Substitutions in a minibinder against a Nocardia cupin domain protein

The target is a cupin domain-containing protein from Nocardia, modelled with this sequence: MVLTMAKPGDMLVIPDTEFTLRFITTGAETDGQLLVTEWSAPVWSGPPPHWHTSMTESFHVLAGVMTFTLNGSTRPLRAGESVTVAPGEHHDFSNDGPDVLRWRQENRPALHHEQLFELFHTIMTREGISGAPQLGEAVRLFRYLDGGISRMSS

The starting binder is: MKVTLEDVEYFKNNNEPLDPDDPKGLLIYLLIMVFSFYKKDFPNPDEAIEEIEELFKKYFPDEFFDK

Folding the sequences together gives this model.
Amino acid sequence: MVLTMAKPGDMLVIPDTEFTLRFITTGAETDGQLLVTEWSAPVWSGPPPHWHTSMTESFHVLAGVMTFTLNGSTRPLRAGESVTVAPGEHHDFSNDGPDVLRWRQENRPALHHEQLFELFHTIMTREGISGAPQLGEAVRLFRYLDGGISRMSS
Amino acid sequence: MKVTLEDVEYFKNNNEPLDPDDPKGLLIYLLIMVFSFYKKDFPNPDEAIEEIEELFKKYFPDEFFDK
Repeated sequence: MVLTMAKPGDMLVIPDTEFTLRFITTGAETDGQLLVTEWSAPVWSGPPPHWHTSMTESFHVLAGVMTFTLNGSTRPLRAGESVTVAPGEHHDFSNDGPDVLRWRQENRPALHHEQLFELFHTIMTREGISGAPQLGEAVRLFRYLDGGISRMSS
Repeated sequence: MKVTLEDVEYFKNNNEPLDPDDPKGLLIYLLIMVFSFYKKDFPNPDEAIEEIEELFKKYFPDEFFDK
């Protein structure tokens, strides 16, 4: 399998879902100092709670509502609102719906996130990992059968 | 380097950071991203980890793994 480097304007799509990722400013063109991406996501539980050692992360909501938890405090972020996460700050977010969530994300420095997102997309769209359905198809099935599998089973 | 499902769960349960500068930590970050779509229902997670690790090793240059 041949993996390609992201270029400005590239959009990565998980087929048959509302998940998209667009590279706006690549880490490569900023010598690793900044990565800017734009995302869309359906109703989705988001990443688990986590933190970063050396990276500042900013989220700027463009549409929908991002339910953002920062250091144990949860609040909704709506279009035009943003949050900046400093190194060491524990955070997670979700799209609790009902609309598609769109946001712009900045990673300072970029670290390996550009490569990570490309590889993530490759994994999410390739045919069957260990006999499982494609991960993009699995996301679509979770939404169809139970868009709240995490809502029903968590 | 070798990563297992137990390693991934250890990182999650022990509040480890998700942007370490080392190959093992970065692979765990990738796995956490991927598994967030499957939660507890991911089919064949040990085999999937092996396949994802193989892609990860091909994607990054060899000198990245010398750290």

All structures and verdicts on binding here come from computation, not from experiment.

Binder L30, in helix 2, rests against target L116, L119, F120 and I123. What does L30→H do? The calculation strongly disfavors this mutant, and the starting design stays. No reliable placement emerges, so there are no new contacts to describe. A polar imidazole probably fits poorly among these hydrophobic side chains, which offer it no hydrogen-bond partner.

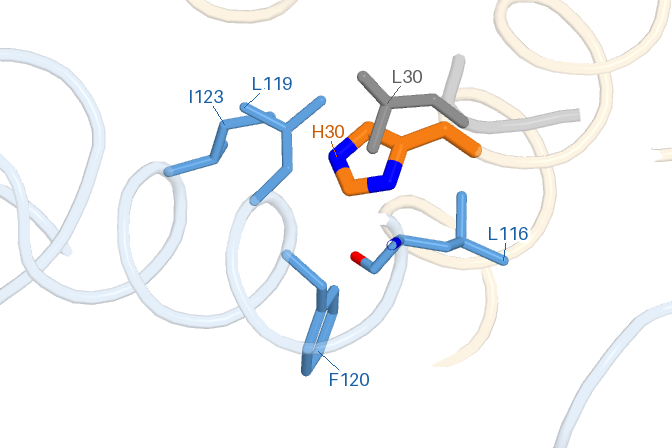
Binder L30→H, with the old side chain in gray, the new one in orange, and target L116, L119, F120 and I123 in blue. Each close-up shows one of several predicted models, with close polar atoms joined by dashes; the text goes by what most predictions agree on, which may be fewer bonds.

What follows from L55→Y, which replaces a binder helix 3 leucine lying against target M1? The calculation is indifferent, so leucine remains. The binder shifts, and the tyrosine only grazes target L119 and R126, which suggests that the larger ring finds little to grip.

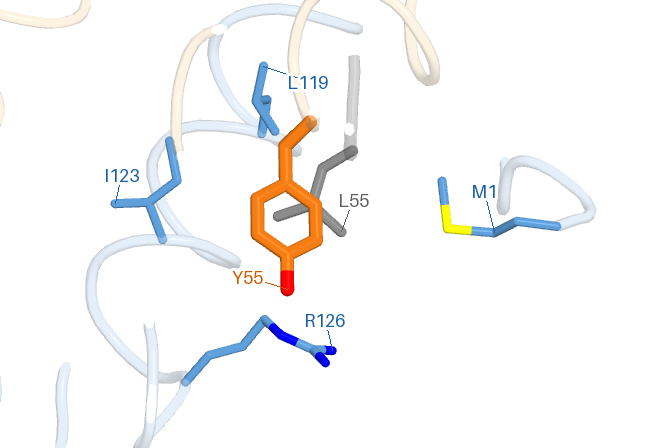
Binder L55→Y with target M1, L119, I123 and R126.

Binder loop residue D21 only brushes target H112. How does D21→E fare? It is favored by the calculation and becomes the best design so far. In a shifted pose, E21 lies against target H52, T53, S54 and L111, and hydrogen-bonds to the backbone of T53, S54 and M55 and to the S54 side chain. The extra methylene probably lets the carboxylate reach hydrogen-bond donors in this target loop.

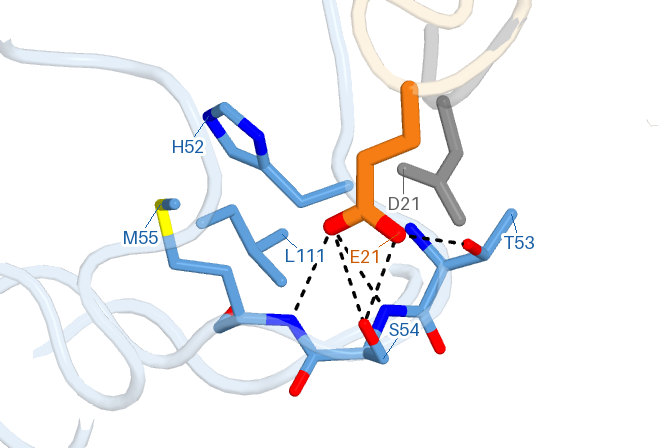
Binder D21→E with target H52, T53, S54, M55 and L111, the old binder overlaid on the new pose.

In the binder's loop, N15 grazes target P49, while L18 touches target P48 and pairs its backbone with P49 and W51. Binder E47, in helix 3, hydrogen-bonds to target S130. What happens with N15→F, L18→E and E47→R together? The mutant is strongly disfavored and is dropped. Its position on the target is too uncertain to interpret, and no single substitution can be blamed.

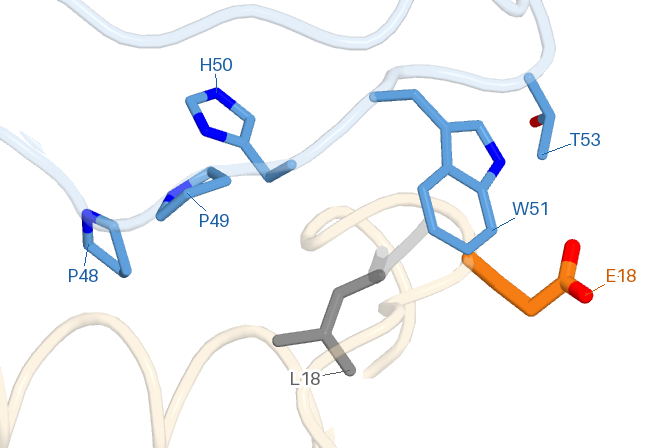
Binder L18→E with target P48, P49, H50, W51 and T53.

Binder V34, in helix 2, meets target F120, I123 and M124; loop residue F42 touches target A132; and A48, in helix 3, just reaches target I129. How do V34→M, F42→M and A48→M fare together? The calculation strongly disfavors them, and none is kept. M34 retains valine's partners and M48 reaches target L135, but M42 has no lasting contact and binder P43 leaves target A132. Loosening this loop may contribute, though the three effects cannot be separated.

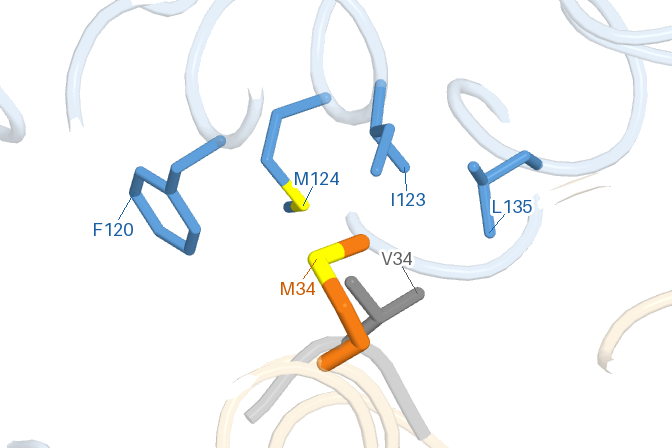
Binder V34→M with target F120, I123, M124 and L135.

Binder F64, in helix 4, leans on target H112. What is the effect of F64→N? It is disfavored, so phenylalanine stays. The asparagine makes no stable contact, and binder P61 also loses target H112. A broad ring probably covers the histidine better than a small amide can.

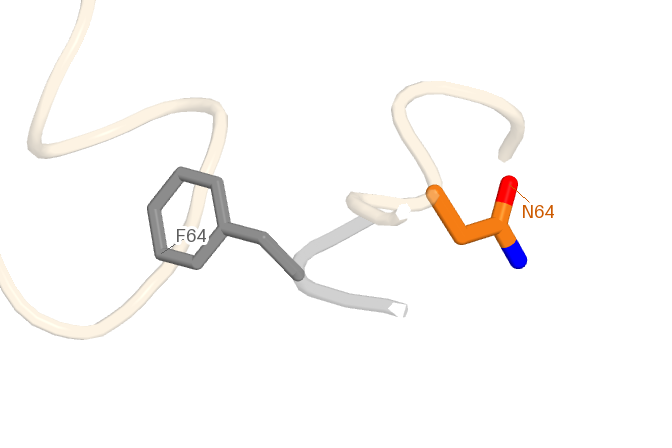
Binder F64→N, with the old binder overlaid on the new pose and no target residue near enough to draw.

What about D19→N, at a binder loop position touching target W51? The calculation favors this mutant, making it the best design so far. N19 keeps the tryptophan contact and adds a hydrogen bond to target T53. That bond may explain the gain, as may the removal of a negative charge near binder E21.

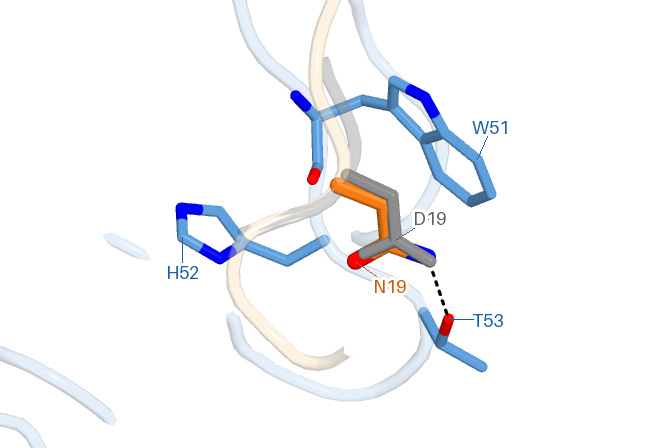
Binder D19→N with target W51, H52 and T53.

Binder E21 hydrogen-bonds to target T53, S54 and M55. How does the calculation treat E21→K? The mutant is strongly disfavored, and glutamate is retained. Lysine loses those bonds and merely skims target T53. Its ammonium group is a donor, so it presumably cannot replace a carboxylate that accepts bonds from backbone NH groups.

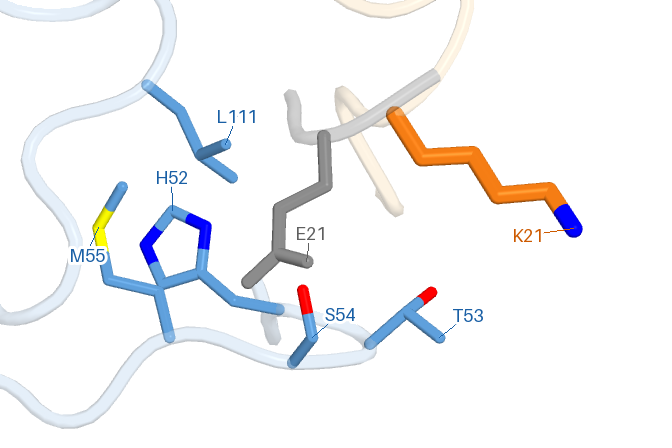
Binder E21→K with target H52, T53, S54, M55 and L111.

In binder helix 2, L26 touches target L116 and F35 touches target I149, while L55 in helix 3 now meets target L119 and R126. What comes of L26→F, F35→Y and L55→I? This combination is strongly disfavored and is discarded. The pose changes: F26 adds target H112, Y35 has no regular partner, and I55 moves to target P133 and L135. Lost contacts with target A132 and S130 may account for the decline, but which substitution causes it is unresolved.

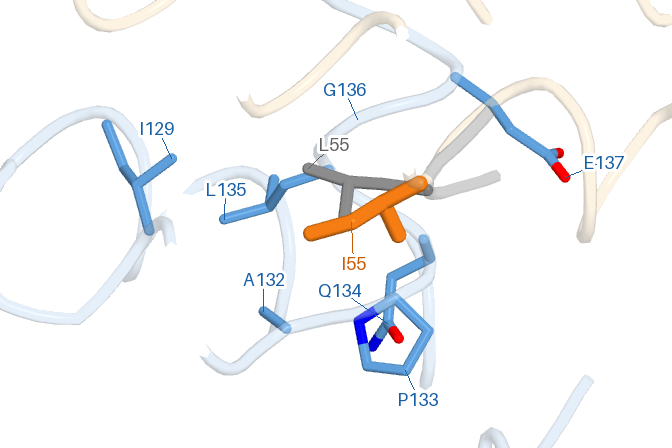
Binder L55→I with target residues including I129, A132, P133 and L135.

Binder Y29, in helix 2, spans target P47, P48, H50 and L116. What does Y29→Q bring? The calculation disfavors it, leaving tyrosine in place. Glutamine holds only target P48, and binder M33 loses target P47. Aromatic rings sit well against prolines, and the narrower polar side chain probably cannot bridge the same surface.

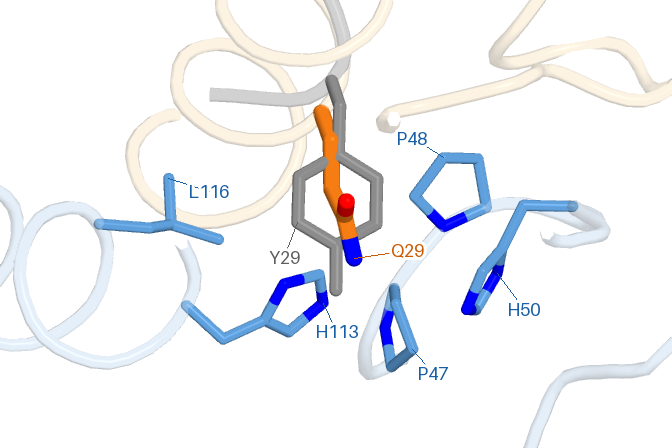
Binder Y29→Q with target P47, P48, H50, H113 and L116.

Binder loop residue P20 touches target H50 and H52; F37, in helix 2, meets target F19, W44, F120, M124 and L135; and loop residue F60 lies on target H112, Q115 and L116. How do P20→L, F37→M and F60→M fare? They are favored by the calculation, and all enter the best design so far. L20 adds target H113 and a backbone hydrogen bond with target W51, M37 loses only target W44, and M60 keeps the same partners. Leucine has the backbone NH that proline lacks, a plausible source of the gain, although no mutant tests it alone.

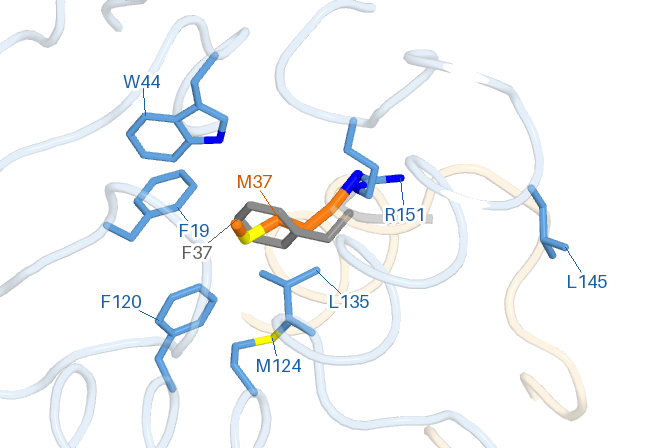
Binder F37→M with target residues including F19, W44, F120, M124 and L135.

Binder loop residue K39 rests on target I149. What happens with K39→G? The result is about level, and lysine stays. Glycine gives up the contact, which suggests that it contributes little.

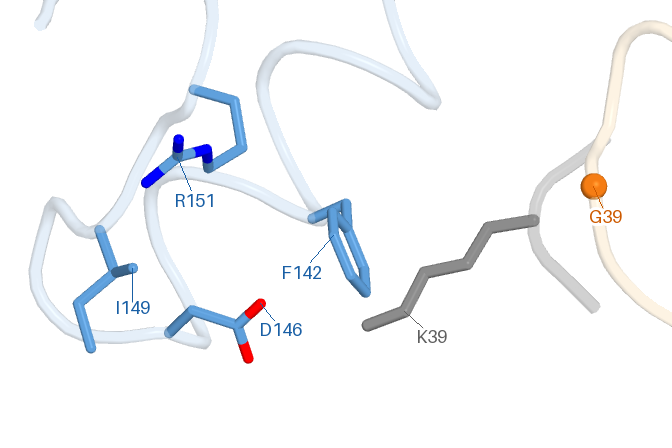
Binder K39→G with target F142, D146, I149 and R151.

Binder loop residue P17 touches target P49 and H90, and M33 in helix 2 meets target W44, P47 and F120. Binder Y59, in helix 3, contacts target L3, E118 and L119 and hydrogen-bonds to T122. What results from P17→S, M33→I and Y59→F? The calculation has no clear preference, and the trio is not adopted. S17 adds hydrogen bonds to target H90 and the H50 backbone, I33 trades target W44 for P48, and F59 loses target L3 and touches T122 without bonding. Gains and losses may cancel, or each may be small.

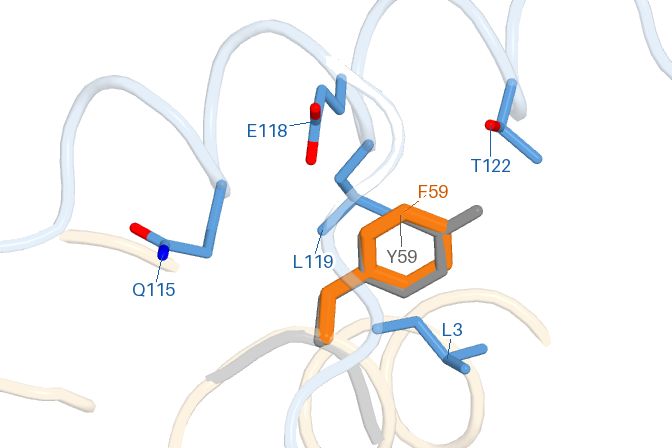
Binder Y59→F with target L3, Q115, E118, L119 and T122.

How does E47→N fare, where binder helix 3 now only grazes target S130? It is neither favored nor disfavored, so E47 remains. N47 forms a hydrogen bond to target S130 through its backbone, but the side chain itself appears to matter little in this exchange.

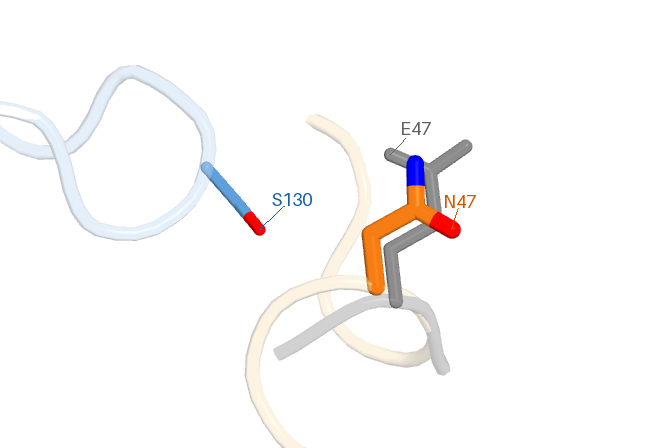
Binder E47→N with target S130.

Binder loop residue Y38 lies against target A132 and P133 and hydrogen-bonds to the P133 backbone. What does Y38→L do? This mutant is disfavored by the calculation and set aside. Leucine meets target M124 instead, the binder shifts, and its F42 and E51 lose contacts with target A132 and S130, respectively. Tyrosine's reach and hydroxyl probably help secure this target loop.

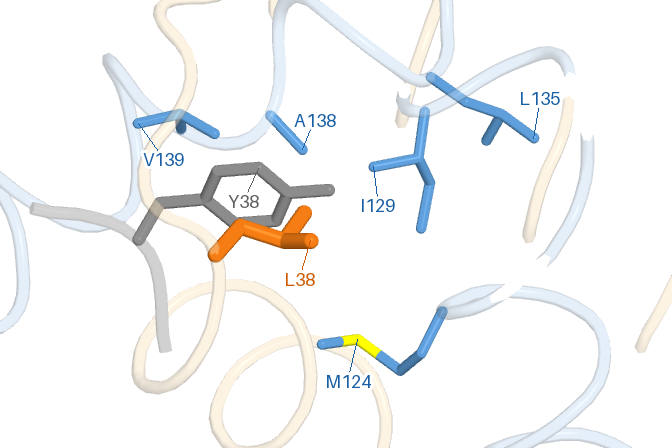
Binder Y38→L with target M124, I129, L135, A138 and V139, the old binder overlaid on the new pose.

With leucine now beside it, binder E21 still bonds to target T53, S54 and M55. What does E21→K do in this setting? Again the calculation strongly disfavors it, and E21 stays. Lysine lies against target T53 but makes none of the hydrogen bonds, reinforcing the inference that this site calls for an acceptor.

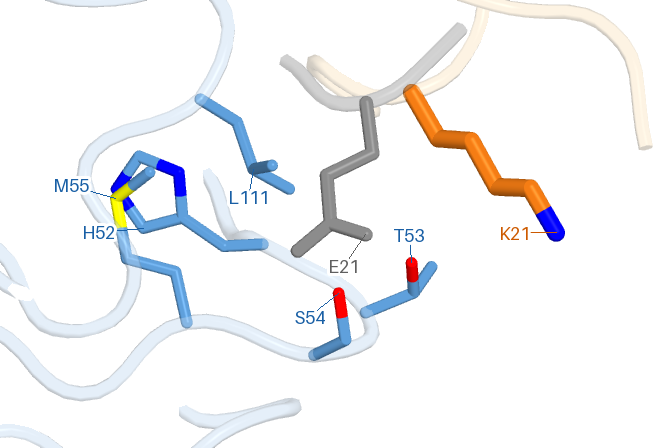
Binder E21→K beside target H52, T53, S54, M55 and L111.

Binder P17 touches target P49 and H90; loop residue N44 hydrogen-bonds to the target S130 backbone; and E51, in helix 3, contacts target I129 and bonds to both the backbone and side chain of S130. What follows from P17→N, N44→L and E51→G? The mutant is strongly disfavored and is not kept. N17 retains its partners and adds a bond to target H90, but L44 and G51 disengage and the pose moves. Losing the hold on target S130 is a likely cause, and glycine may also weaken the helix, though neither effect is isolated.

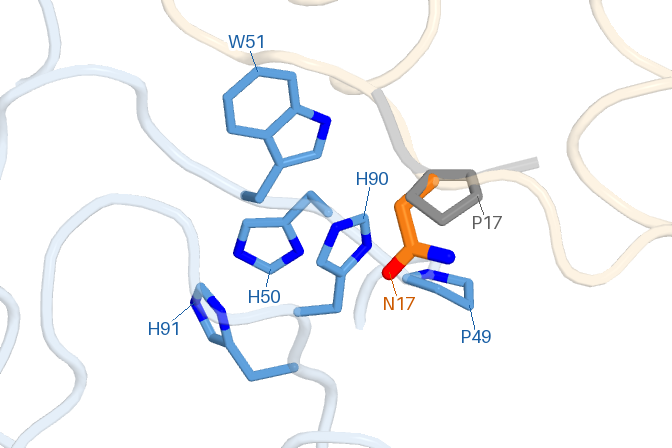
Binder P17→N with target P49, H50, W51, H90 and H91.

Binder I52, in helix 3, sits against target I123 and I129. How is I52→D judged? The calculation strongly disfavors it, so isoleucine remains. Aspartate finds no lasting partner, the pose shifts, and binder F42 and E51 lose contacts too. A charged group is probably costly to bury against these isoleucines.

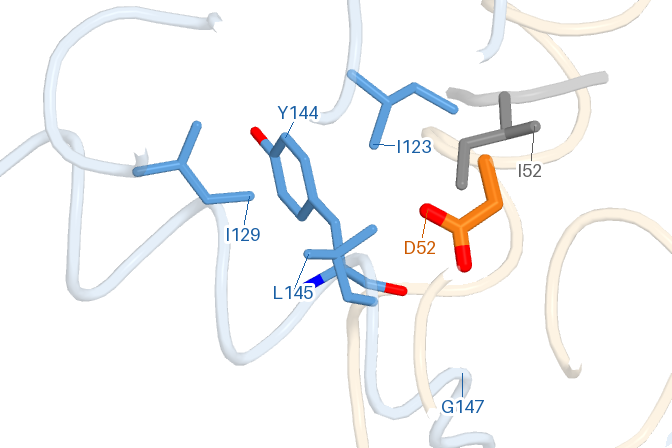
Binder I52→D with target I123, I129, Y144, L145 and G147.

Binder loop residue L18 touches target P48 and pairs its backbone with target P49 and W51. What is the effect of L18→V? It is roughly neutral, and leucine is retained. Valine preserves the pairing and touches target H50 in place of P48, suggesting that the backbone bonds matter more than the choice between these side chains.

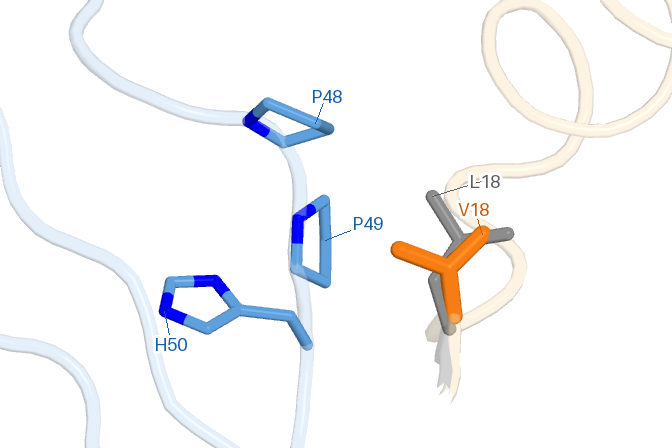
Binder L18→V with target P48, P49 and H50.

The best design overall carries D19→N, P20→L, D21→E, F37→M and F60→M. The calculation strongly favors it over the start and predicts its interface with confidence.

Its sequence is: MKVTLEDVEYFKNNNEPLNLEDPKGLLIYLLIMVFSMYKKDFPNPDEAIEEIEELFKKYMPDEFFDK

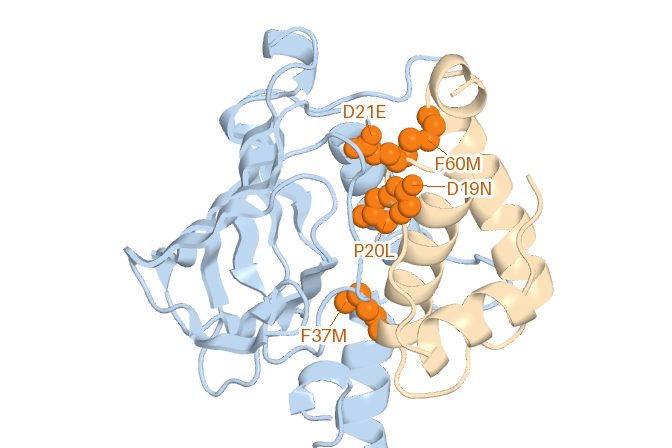
The final complex, with the target in pale blue, the binder in pale orange, and side chains that differ from the start as orange spheres.

Against this target, the predictions favor a binder loop that runs along target P49 to M55. Binder positions 18 and 20 supply backbone pairing, with leucine or valine acceptable at 18. Asparagine is preferred to aspartate at 19, and glutamate at 21 appears to have the reach and acceptor chemistry that the target backbone calls for.

They also favor hydrophobic coverage of target L116, L119, F120, I123 and M124, provided by binder L30, V34, M37, I52 and M60. Around this core, aromatic binder residues are preferred: Y29 on target P47 and P48, Y38 on target A132 and P133, and F64 on target H112. Binder N44 and E51 seem worth keeping as polar partners for target S130, although that evidence comes from a combined mutant.

The predictions tolerate glycine at binder position 39, asparagine at 47 and tyrosine at 55. They argue against polar or charged residues at 30 and 52, lysine at 21, and smaller, nonaromatic replacements at 29, 38 and 64.